Biochemist: The target is the phosphocarrier protein HPr from Bacillota: MKSKIVEVKNATGLHARPASGFAKLATAQKCEVFLEKDGNKINAKSILGILTLAIGQGSKVTIITDGVNEEASLKELVDFVGQLED

The starting binder is a nanobody: EVQLVESGGGLVKPGGSLRLSCAASGFTLSSYITAWFRQAPGKEREFVSAIFTNGSTNYADSVKGRFTISRDNAKNSLYLQMNSLRAEDTAVYYCAALRLRYSGSGSPEEIEYWGQGTLVTVSS

In silico complex, binder last:
């Protein structure tokens, strides 16, 4: 299991299209992928789960990968959040 | 059998209030992440509010300060108190329950239950 805390800096955060993009990328990973915010952990392969965290601009969230290729998967997911525009 | 049944929708003038209810049967709400979503005509379904199993709450920015989510474990029910309603709050409101279930496989299953929806119309 690997994890990293990231700050979400884009204006829309992980809502709507960014949430769908993150879930799609998470689903492509061979490991399990979770998001955690304020002690609440959800399955990041679920768009609905991501939305319940209400991740907005400036939010600090933990990305968690657990299983096959977890380090490379973590890096890819962290980069995705860091590269979000608007 | 599992059911979520929303009620309390209706027509209300701008600035008014409504309280939505969601009665659950066939499962225990407090073991799930429970939430309200809404869908306006011609738009995609959007998140409104959630209560997590530990009791913490989240709100969409558009409803913060106006809406309050609550859960009554004895009645196995979820509520949404909506104050200072605006025309843009017009939508069908859905109750949902989400949980991860580990079945002994390598991947957890996500359990997702939905109600039928209740219509809220905010209009002069």
């Amino acid at each position: 299991m690997k994890s990293k805390i990231v700050e979400v800096k884009n204006a829309t955060g992980l809502h709507a299209r960014p949430a769908s993009g993150f879930a799609k990328l998470a689903t492509a990973q061979k490991c399990e992928v979770f998001l955690e915010k304020d002690g609440n952990k959800i399955n990041a392969k679920s768009i609905l789960g991501i939305l319940t965290l209400a991740i907005g601009q400036g939010s600090k969230v933990t990305i968690i990968t657990d299983g096959v290729n977890e380090e490379a998967s973590l890096k890819e997911l962290v980069d995705f959040v860091g590269q979000l525009e608007d | 059998e599992v059911q979520l049944v929303e009620s309390g929708g209706g027509l209300v003038k701008p600035g008014g209030s409504l309280r939505l209810s969601c009665a659950a049967s066939g499962f225990t709400l407090s073991s799930y992440i429970t939430a309200w979503f809404r869908q306006a005509p011609g738009k995609e379904r959007e998140f409104v509010s959630a209560i997590f199993t530990n009791g913490s709450t989240n709100y969409a920015d558009s409803v913060k300060g106006r809406f309050t989510i609550s859960r009554d474990n004895a009645k196995n029910s979820l509520y949404l108190q909506m104050n200072s309603l605006r025309a843009e709050d017009t939508a069908v409101y859905y109750c949902a329950a989400l949980r991860l279930r580990y079945s002994g496989s390598g991947s957890p299953e996500e359990i997702e239950y939905w109600g039928q929806g209740t219509l809220v119309t905010v209009s002069s």

How does it sit on the target?

Structural biologist: The structures and binding outcomes here are all predicted, not measured. Numbering runs sequentially along each chain, without an antibody scheme.

The binder's framework residues F37, F47 and W114, with I33, A50, L98 and E112 from its loops, cover a helical patch formed by target L48, L51 and T52. In CDR2, F52 lies against target N40, T52 and L53, with hydrogen bonds from binder N54, S56 and N58 alongside. CDR3 also reaches target E32, F34 and N43 on the strands, and target S46 in a loop.

Biochemist: Take L100M and Y102R in CDR3. L100 rests on target F34 and N43, while Y102 only grazes that phenylalanine. Does the pair weaken the interaction?

Structural biologist: No, the interaction is predicted to tighten, and this mutant becomes the working design. M100 keeps the leucine's partners, and R102 forms a salt bridge with target E32. The charge pairing or methionine's flexibility may help, but their effects can't be separated here.

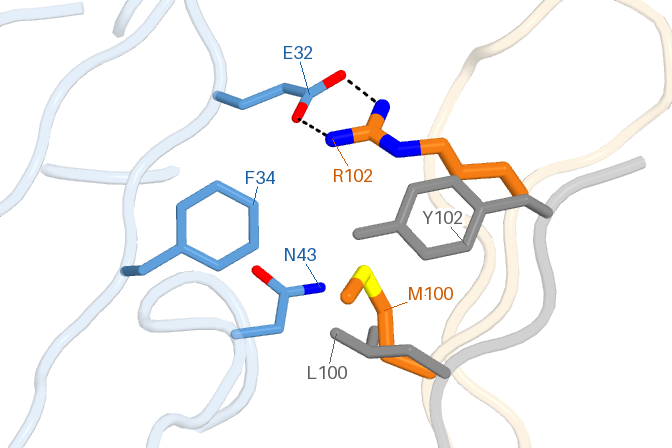
L100M and Y102R beside target E32, F34 and N43, with old side chains gray, new ones orange and target residues blue. These views use one predicted model apiece and draw its polar contacts as dashes; only those that persist from model to model count as bonds in the text.

Biochemist: L98V shortens the side chain on target L48, and M100L restores leucine against target F34 and N43. Would you expect them to loosen the binder's hold?

Structural biologist: Yes, the modelled hold loosens, so neither is kept. V98 still meets target L48, and binder E110 gains a hydrogen bond to target S46. However, L100 now touches only target N43, and uncovering the aromatic ring of target F34 may be the cost.

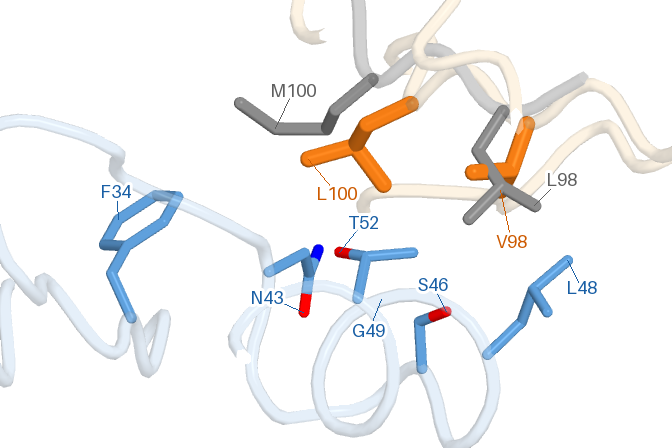
M100L and L98V near target F34, N43, S46 and L48.

Biochemist: In CDR2, F52 contacts target N40, T52 and L53, while N58 bonds to the backbone of the latter two and touches target A54. Would F52D with N58W destabilise the complex?

Structural biologist: Yes, it is likely destabilised severely, and both are dropped. No reliable binding arrangement emerges, so I can't describe new contacts. Plausibly, aspartate is a poor substitute for a nonpolar ring, and bulky tryptophan cannot reproduce asparagine's hydrogen bonds.

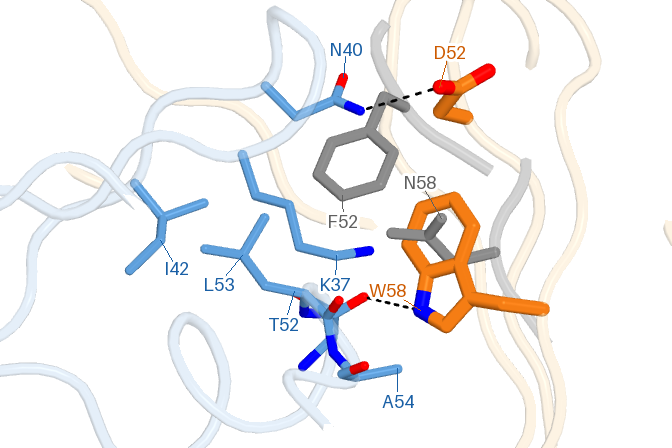
N58W and F52D with target N40, T52, L53 and A54.

Biochemist: R102G removes the arginine paired with target E32, and G106P replaces a CDR3 glycine that has no stable partner. Is that a gain, a loss or neutral for binding?

Structural biologist: A predicted loss, so the working design stands. G102 makes no lasting contact, and P106 only brushes target E32. Losing the salt bridge may contribute, though glycine and proline edits also change which shapes a loop can adopt.

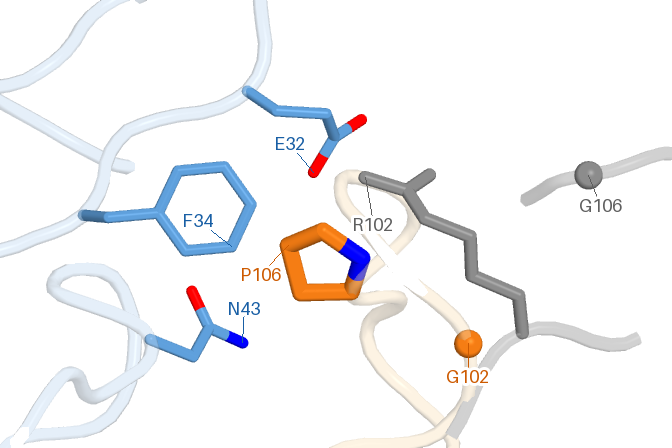
R102G and G106P near target E32, F34 and N43, with the old binder laid onto the new pose.

Biochemist: A35 in CDR1 just reaches target T52, and N58 bonds to the backbone of target T52 and L53. What happens to affinity with A35P and N58R?

Structural biologist: Predicted affinity falls sharply, and neither is carried forward. Again the binder can't be placed with confidence. Both mutants with this problem replace N58, which suggests its hydrogen bonds matter, although proline could also distort the binder's own backbone.

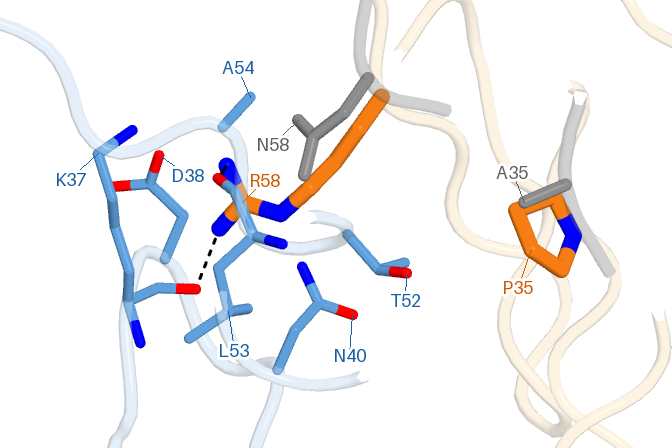
N58R and A35P with target N40, T52, L53 and A54.

Biochemist: S31D changes a CDR1 residue with no regular contact. E110N changes a CDR3 residue that, in the working design, bonds to target N43 and leans on target S46. What is the binding consequence?

Structural biologist: None, essentially, in the prediction, so the edits aren't adopted. D31 stays off the target, N110 bonds to and rests against target N43, and binder E112 picks up a hydrogen bond to target S46. The polar contacts seem to rearrange at little cost.

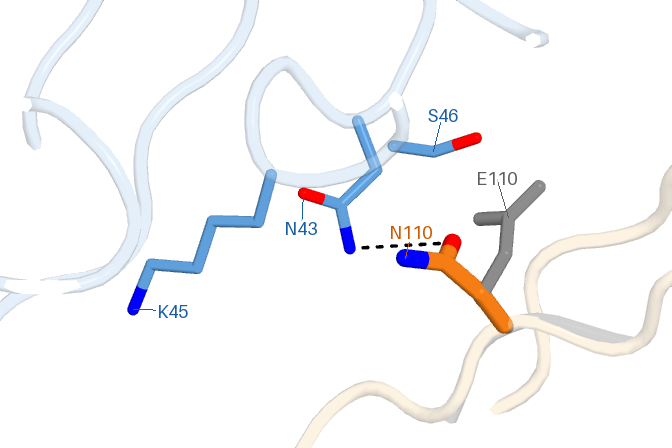
E110N beside target N43, K45 and S46.

Biochemist: E110D shortens that same glutamate by target N43 and S46, while L29I alters a CDR1 residue outside the interface. Do they weaken the interaction?

Structural biologist: No, the computed interaction tightens, and both join the working design. D110 nestles against target N43 and S46 and hydrogen-bonds to both, so the shorter acid may place its carboxylate better. I29 has no steady partner, though it could act indirectly.

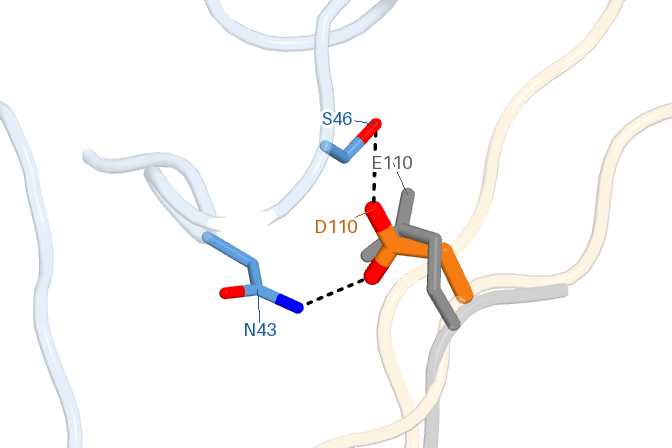
E110D beside target N43 and S46.

Biochemist: T34 in CDR1 makes no lasting contact, and P108 in CDR3 sits on target E32 and F34. Would you expect T34M with P108V to loosen the hold?

Structural biologist: No, they are predicted to tighten it, and both are kept. V108 retains the proline's partners and adds target N43, binder M100 now reaches target I42, and binder M34 stays off the target. Fuller coverage of the strands may explain the gain. It comes even though R102 loses its salt bridge and D110 fits less snugly against target S46, so that bridge appears dispensable.

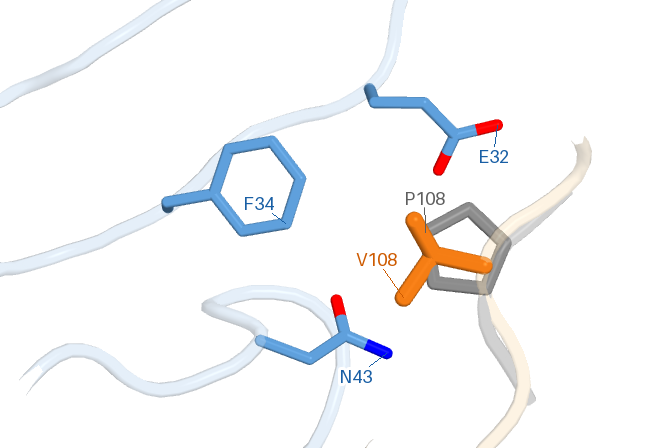
P108V beside target E32, F34 and N43.

Biochemist: Neither S31 in CDR1 nor I111 in CDR3 consistently touches the target. Would S31D with I111D destabilise the complex?

Structural biologist: No, its stability likely stays about the same, and the working design is unchanged. Neither aspartate finds a target partner, which is probably why the added charges are tolerated.

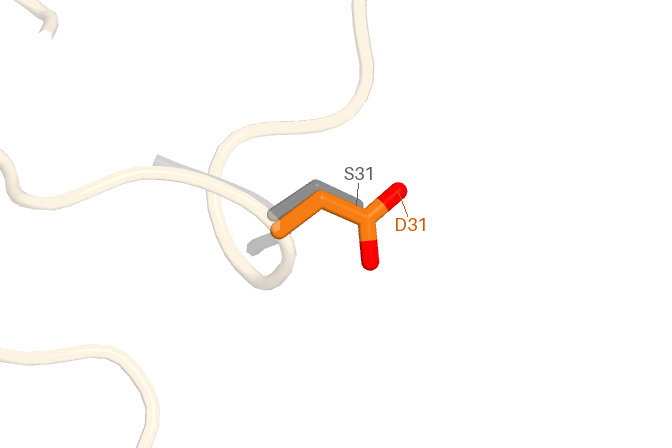
S31D, with no target residue close enough to be drawn.

Biochemist: F52R replaces the ring on target N40, T52 and L53, and D110E lengthens the acid bonded to target N43 and S46. Gain, loss or neutral?

Structural biologist: A large predicted loss, so both are discarded. R52 hydrogen-bonds to target T52 but leaves target L53. Nearby, binder I33 comes off target T52, and binder N54 and N58 lose their bonds to target N40 and L53, respectively. E110 keeps only target S46, while R102 regains its salt bridge. Disruption at either edited site could account for the drop.

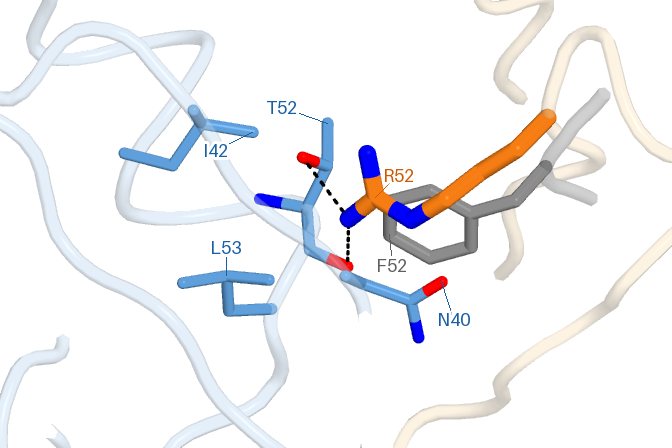
F52R among target N40, I42, T52 and L53.

Biochemist: What happens to affinity when that same F52R comes with L98I, which reshapes the side chain on target L48?

Structural biologist: Computed affinity falls steeply, and the mutant is set aside. I98 still meets target L48, R52 bonds to target T52, and binder E112 bonds to target S46. But binder A50 leaves target T52, and binder N54 and S56 both release target N40. Arginine seems to make its bonds at its neighbours' expense.

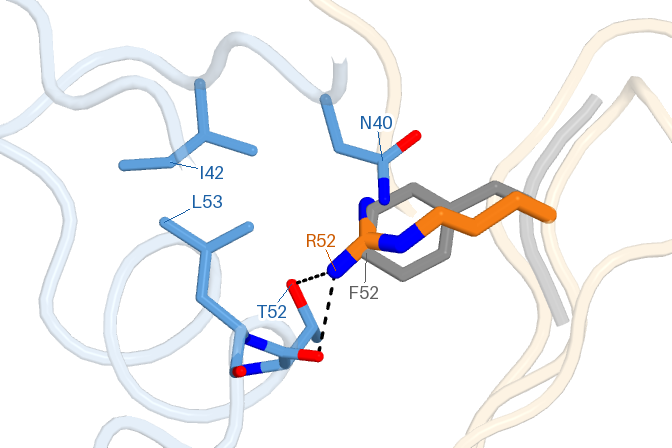
F52R with target N40, I42, T52 and L53.

Biochemist: M100 spans target F34, I42 and N43, and D110 bonds to target N43 and S46. What verdict describes binding after M100V with D110N?

Structural biologist: Decline, predicted to be large, so neither stays. Both new side chains merely rest on target N43. Valine is probably too short to span the strand surface, and N110 makes neither hydrogen bond. Since asparagine was tolerated there earlier, in place of glutamate, I wouldn't blame the missing charge alone.

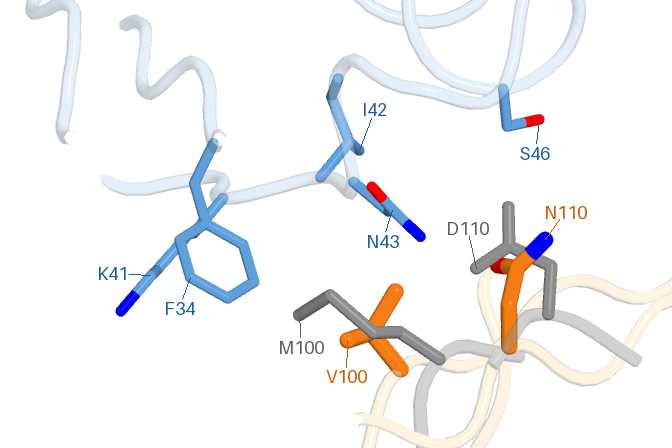
M100V and D110N near target F34, I42, N43 and S46.

Biochemist: I33 in CDR1 lies against target T52, and S107 in CDR3 now only skims target E32. Would I33F with S107T loosen the hold?

Structural biologist: Yes, it is expected to loosen, and the working design stands. F33 contacts target I42 instead of T52, while T107 still just skims target E32. The ring may be too large for the space isoleucine fills.

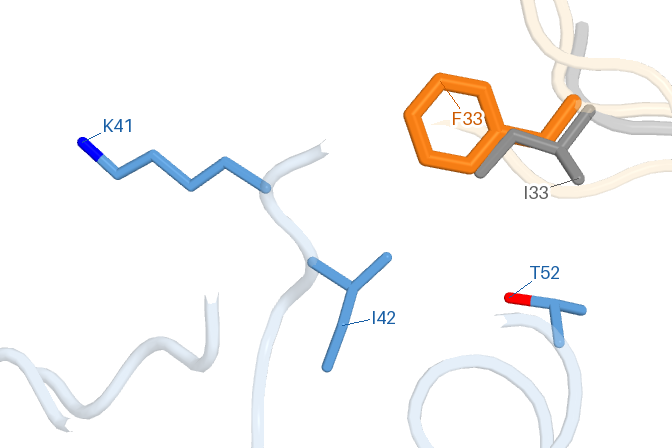
I33F near target K41, I42 and T52.

Biochemist: L98S shrinks the residue on target L48, and M100W enlarges the one on target F34, I42 and N43. Would you expect a destabilised complex?

Structural biologist: No, predicted stability is about the same, and the pair isn't adopted. S98 still touches target L48. W100 keeps methionine's partners and adds target K41, including a backbone hydrogen bond, while D110 loses its bond to target S46. Tryptophan appears to fit, and its extra contacts may offset that loss and the smaller serine.

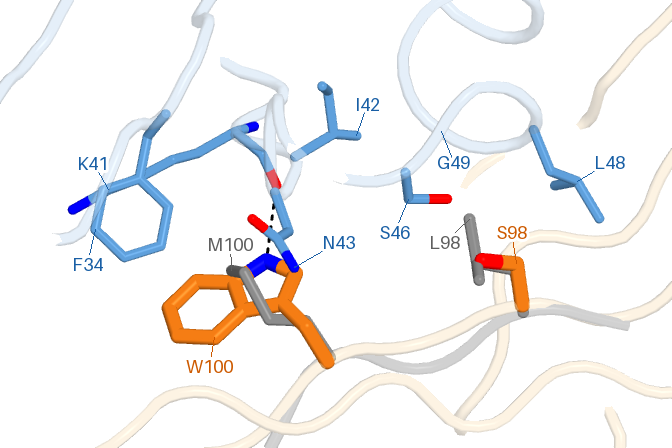
M100W and L98S with target F34, K41, I42, N43 and L48.

Biochemist: F52Y adds a hydroxyl to the ring on target N40, T52 and L53, and M100I puts a branched side chain where methionine covers target F34, I42 and N43. How would you label this mutant?

Structural biologist: A loss, computed to be large, so neither is kept. Y52 preserves the ring's contacts and adds hydrogen bonds to target T52, so its contacts reveal no penalty. I100 misses target F34, as leucine and valine did in other weakened mutants. That makes it a suspect without clearing the tyrosine.

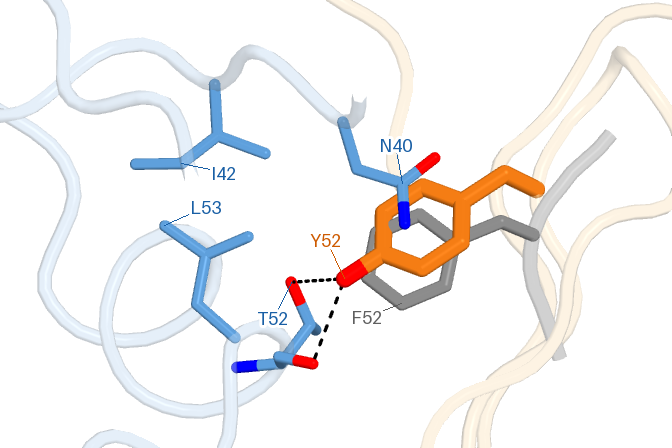
F52Y among target N40, I42, T52 and L53.

Biochemist: Y59 in CDR2 grazes target A54, and D110 bonds to target N43 and S46. What happens to affinity with Y59W and D110Y?

Structural biologist: Modelled affinity falls a long way, and both are dropped. W59 remains peripheral. Y110 lies across target N43, S46 and G49 without hydrogen-bonding, and binder V108 loses target N43. Binder E112 gains a bond to target S46, but a bulky ring seems a poor match for this polar spot.

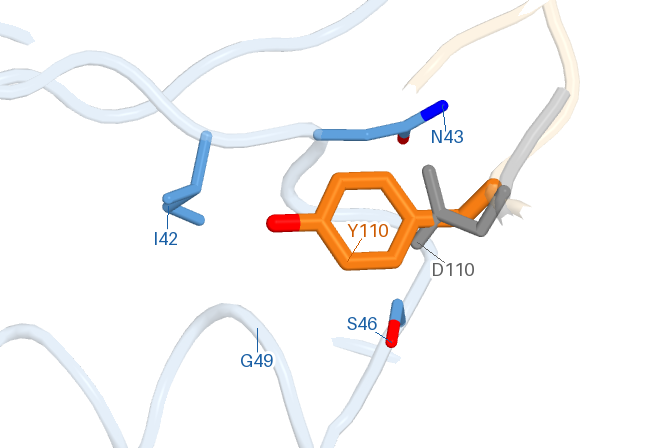
D110Y beside target I42, N43, S46 and G49.

Biochemist: In CDR2, A50 touches target T52 and N54 bonds to target N40. What do A50V and N54R mean for binding?

Structural biologist: Decline, by prediction, so the working design is retained. R54 finds no stable partner. V50 keeps target T52, but binder I33 loses it. Crowding around that threonine and the missing hydrogen bond are both plausible causes.

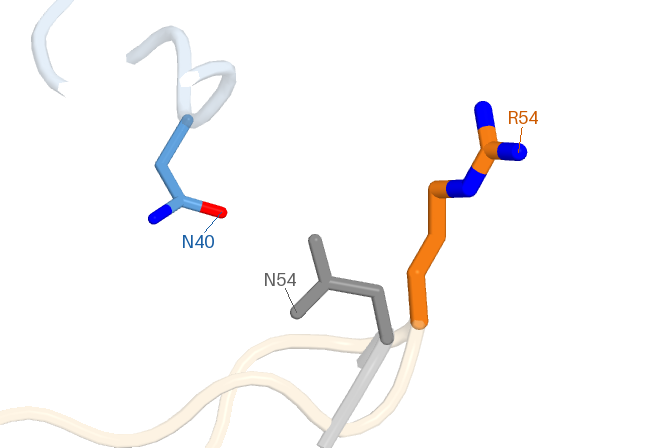
N54R near target N40.

Biochemist: Take F52R, at the ring on target N40, T52 and L53, with V108L, at the valine on target E32, F34 and N43. Do they weaken the interaction?

Structural biologist: Yes, the predicted interaction weakens, and neither is adopted. R52 again bonds to target T52, while binder I33 and A50 lose that residue and binder N54 releases target N40. L108 keeps target F34 and N43 but leaves target E32, which pairs with R102 again. The recurring disturbance around R52 is the likelier cause.

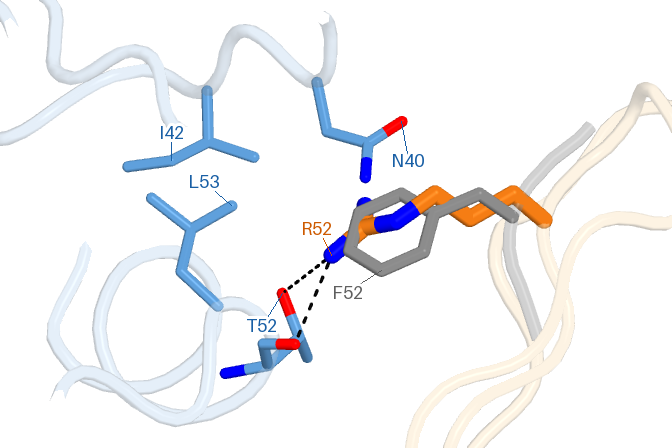
F52R beside target N40, I42, T52 and L53.

Biochemist: Which design comes out best overall?

Structural biologist: The working design carrying L29I, T34M, L100M, Y102R, P108V and E110D. It is predicted to bind far better than the start, with a confidently modelled interface.

Its sequence is: EVQLVESGGGLVKPGGSLRLSCAASGFTISSYIMAWFRQAPGKEREFVSAIFTNGSTNYADSVKGRFTISRDNAKNSLYLQMNSLRAEDTAVYYCAALRMRRSGSGSVEDIEYWGQGTLVTVSS

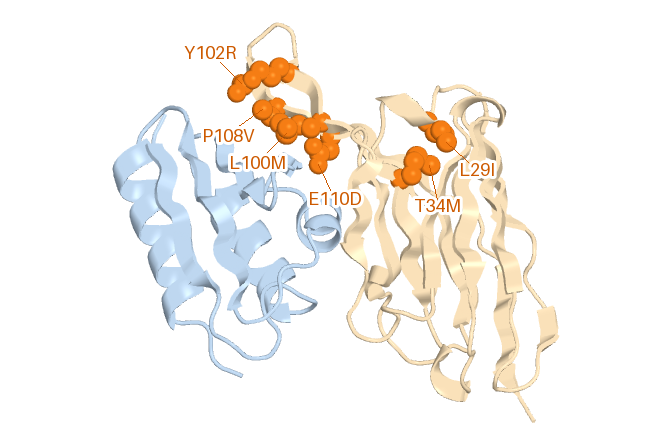
The final complex, with the target pale blue, the binder pale orange and side chains that differ from the start as orange spheres.

Biochemist: So what does this target want from a binder?

Structural biologist: The edits came in pairs, so single-position preferences are inferences. Over target L48, L51, T52 and L53, the predictions favor a mostly nonpolar surface built from binder I33, F37, F47, A50, F52, L98 and W114. Beside it, they favor small polar side chains, with binder N54 and S56 bonding to target N40, and binder N58 to the backbone of target T52 and L53.

On the strands, they favor a hydrophobic residue at binder position 100 that reaches target F34 and I42, as methionine does and tryptophan can. Valine suits binder position 108, and aspartate at 110 links target N43 and S46.

They argue against charged residues at binder position 52, bulky replacements at 33, 54, 58 or 110, and valine or isoleucine at 100. Aspartate appears tolerated off the interface, at 31 and 111. Above all, they favor keeping neighbouring contacts intact, because a new hydrogen bond or salt bridge often fails to make up for those lost around it.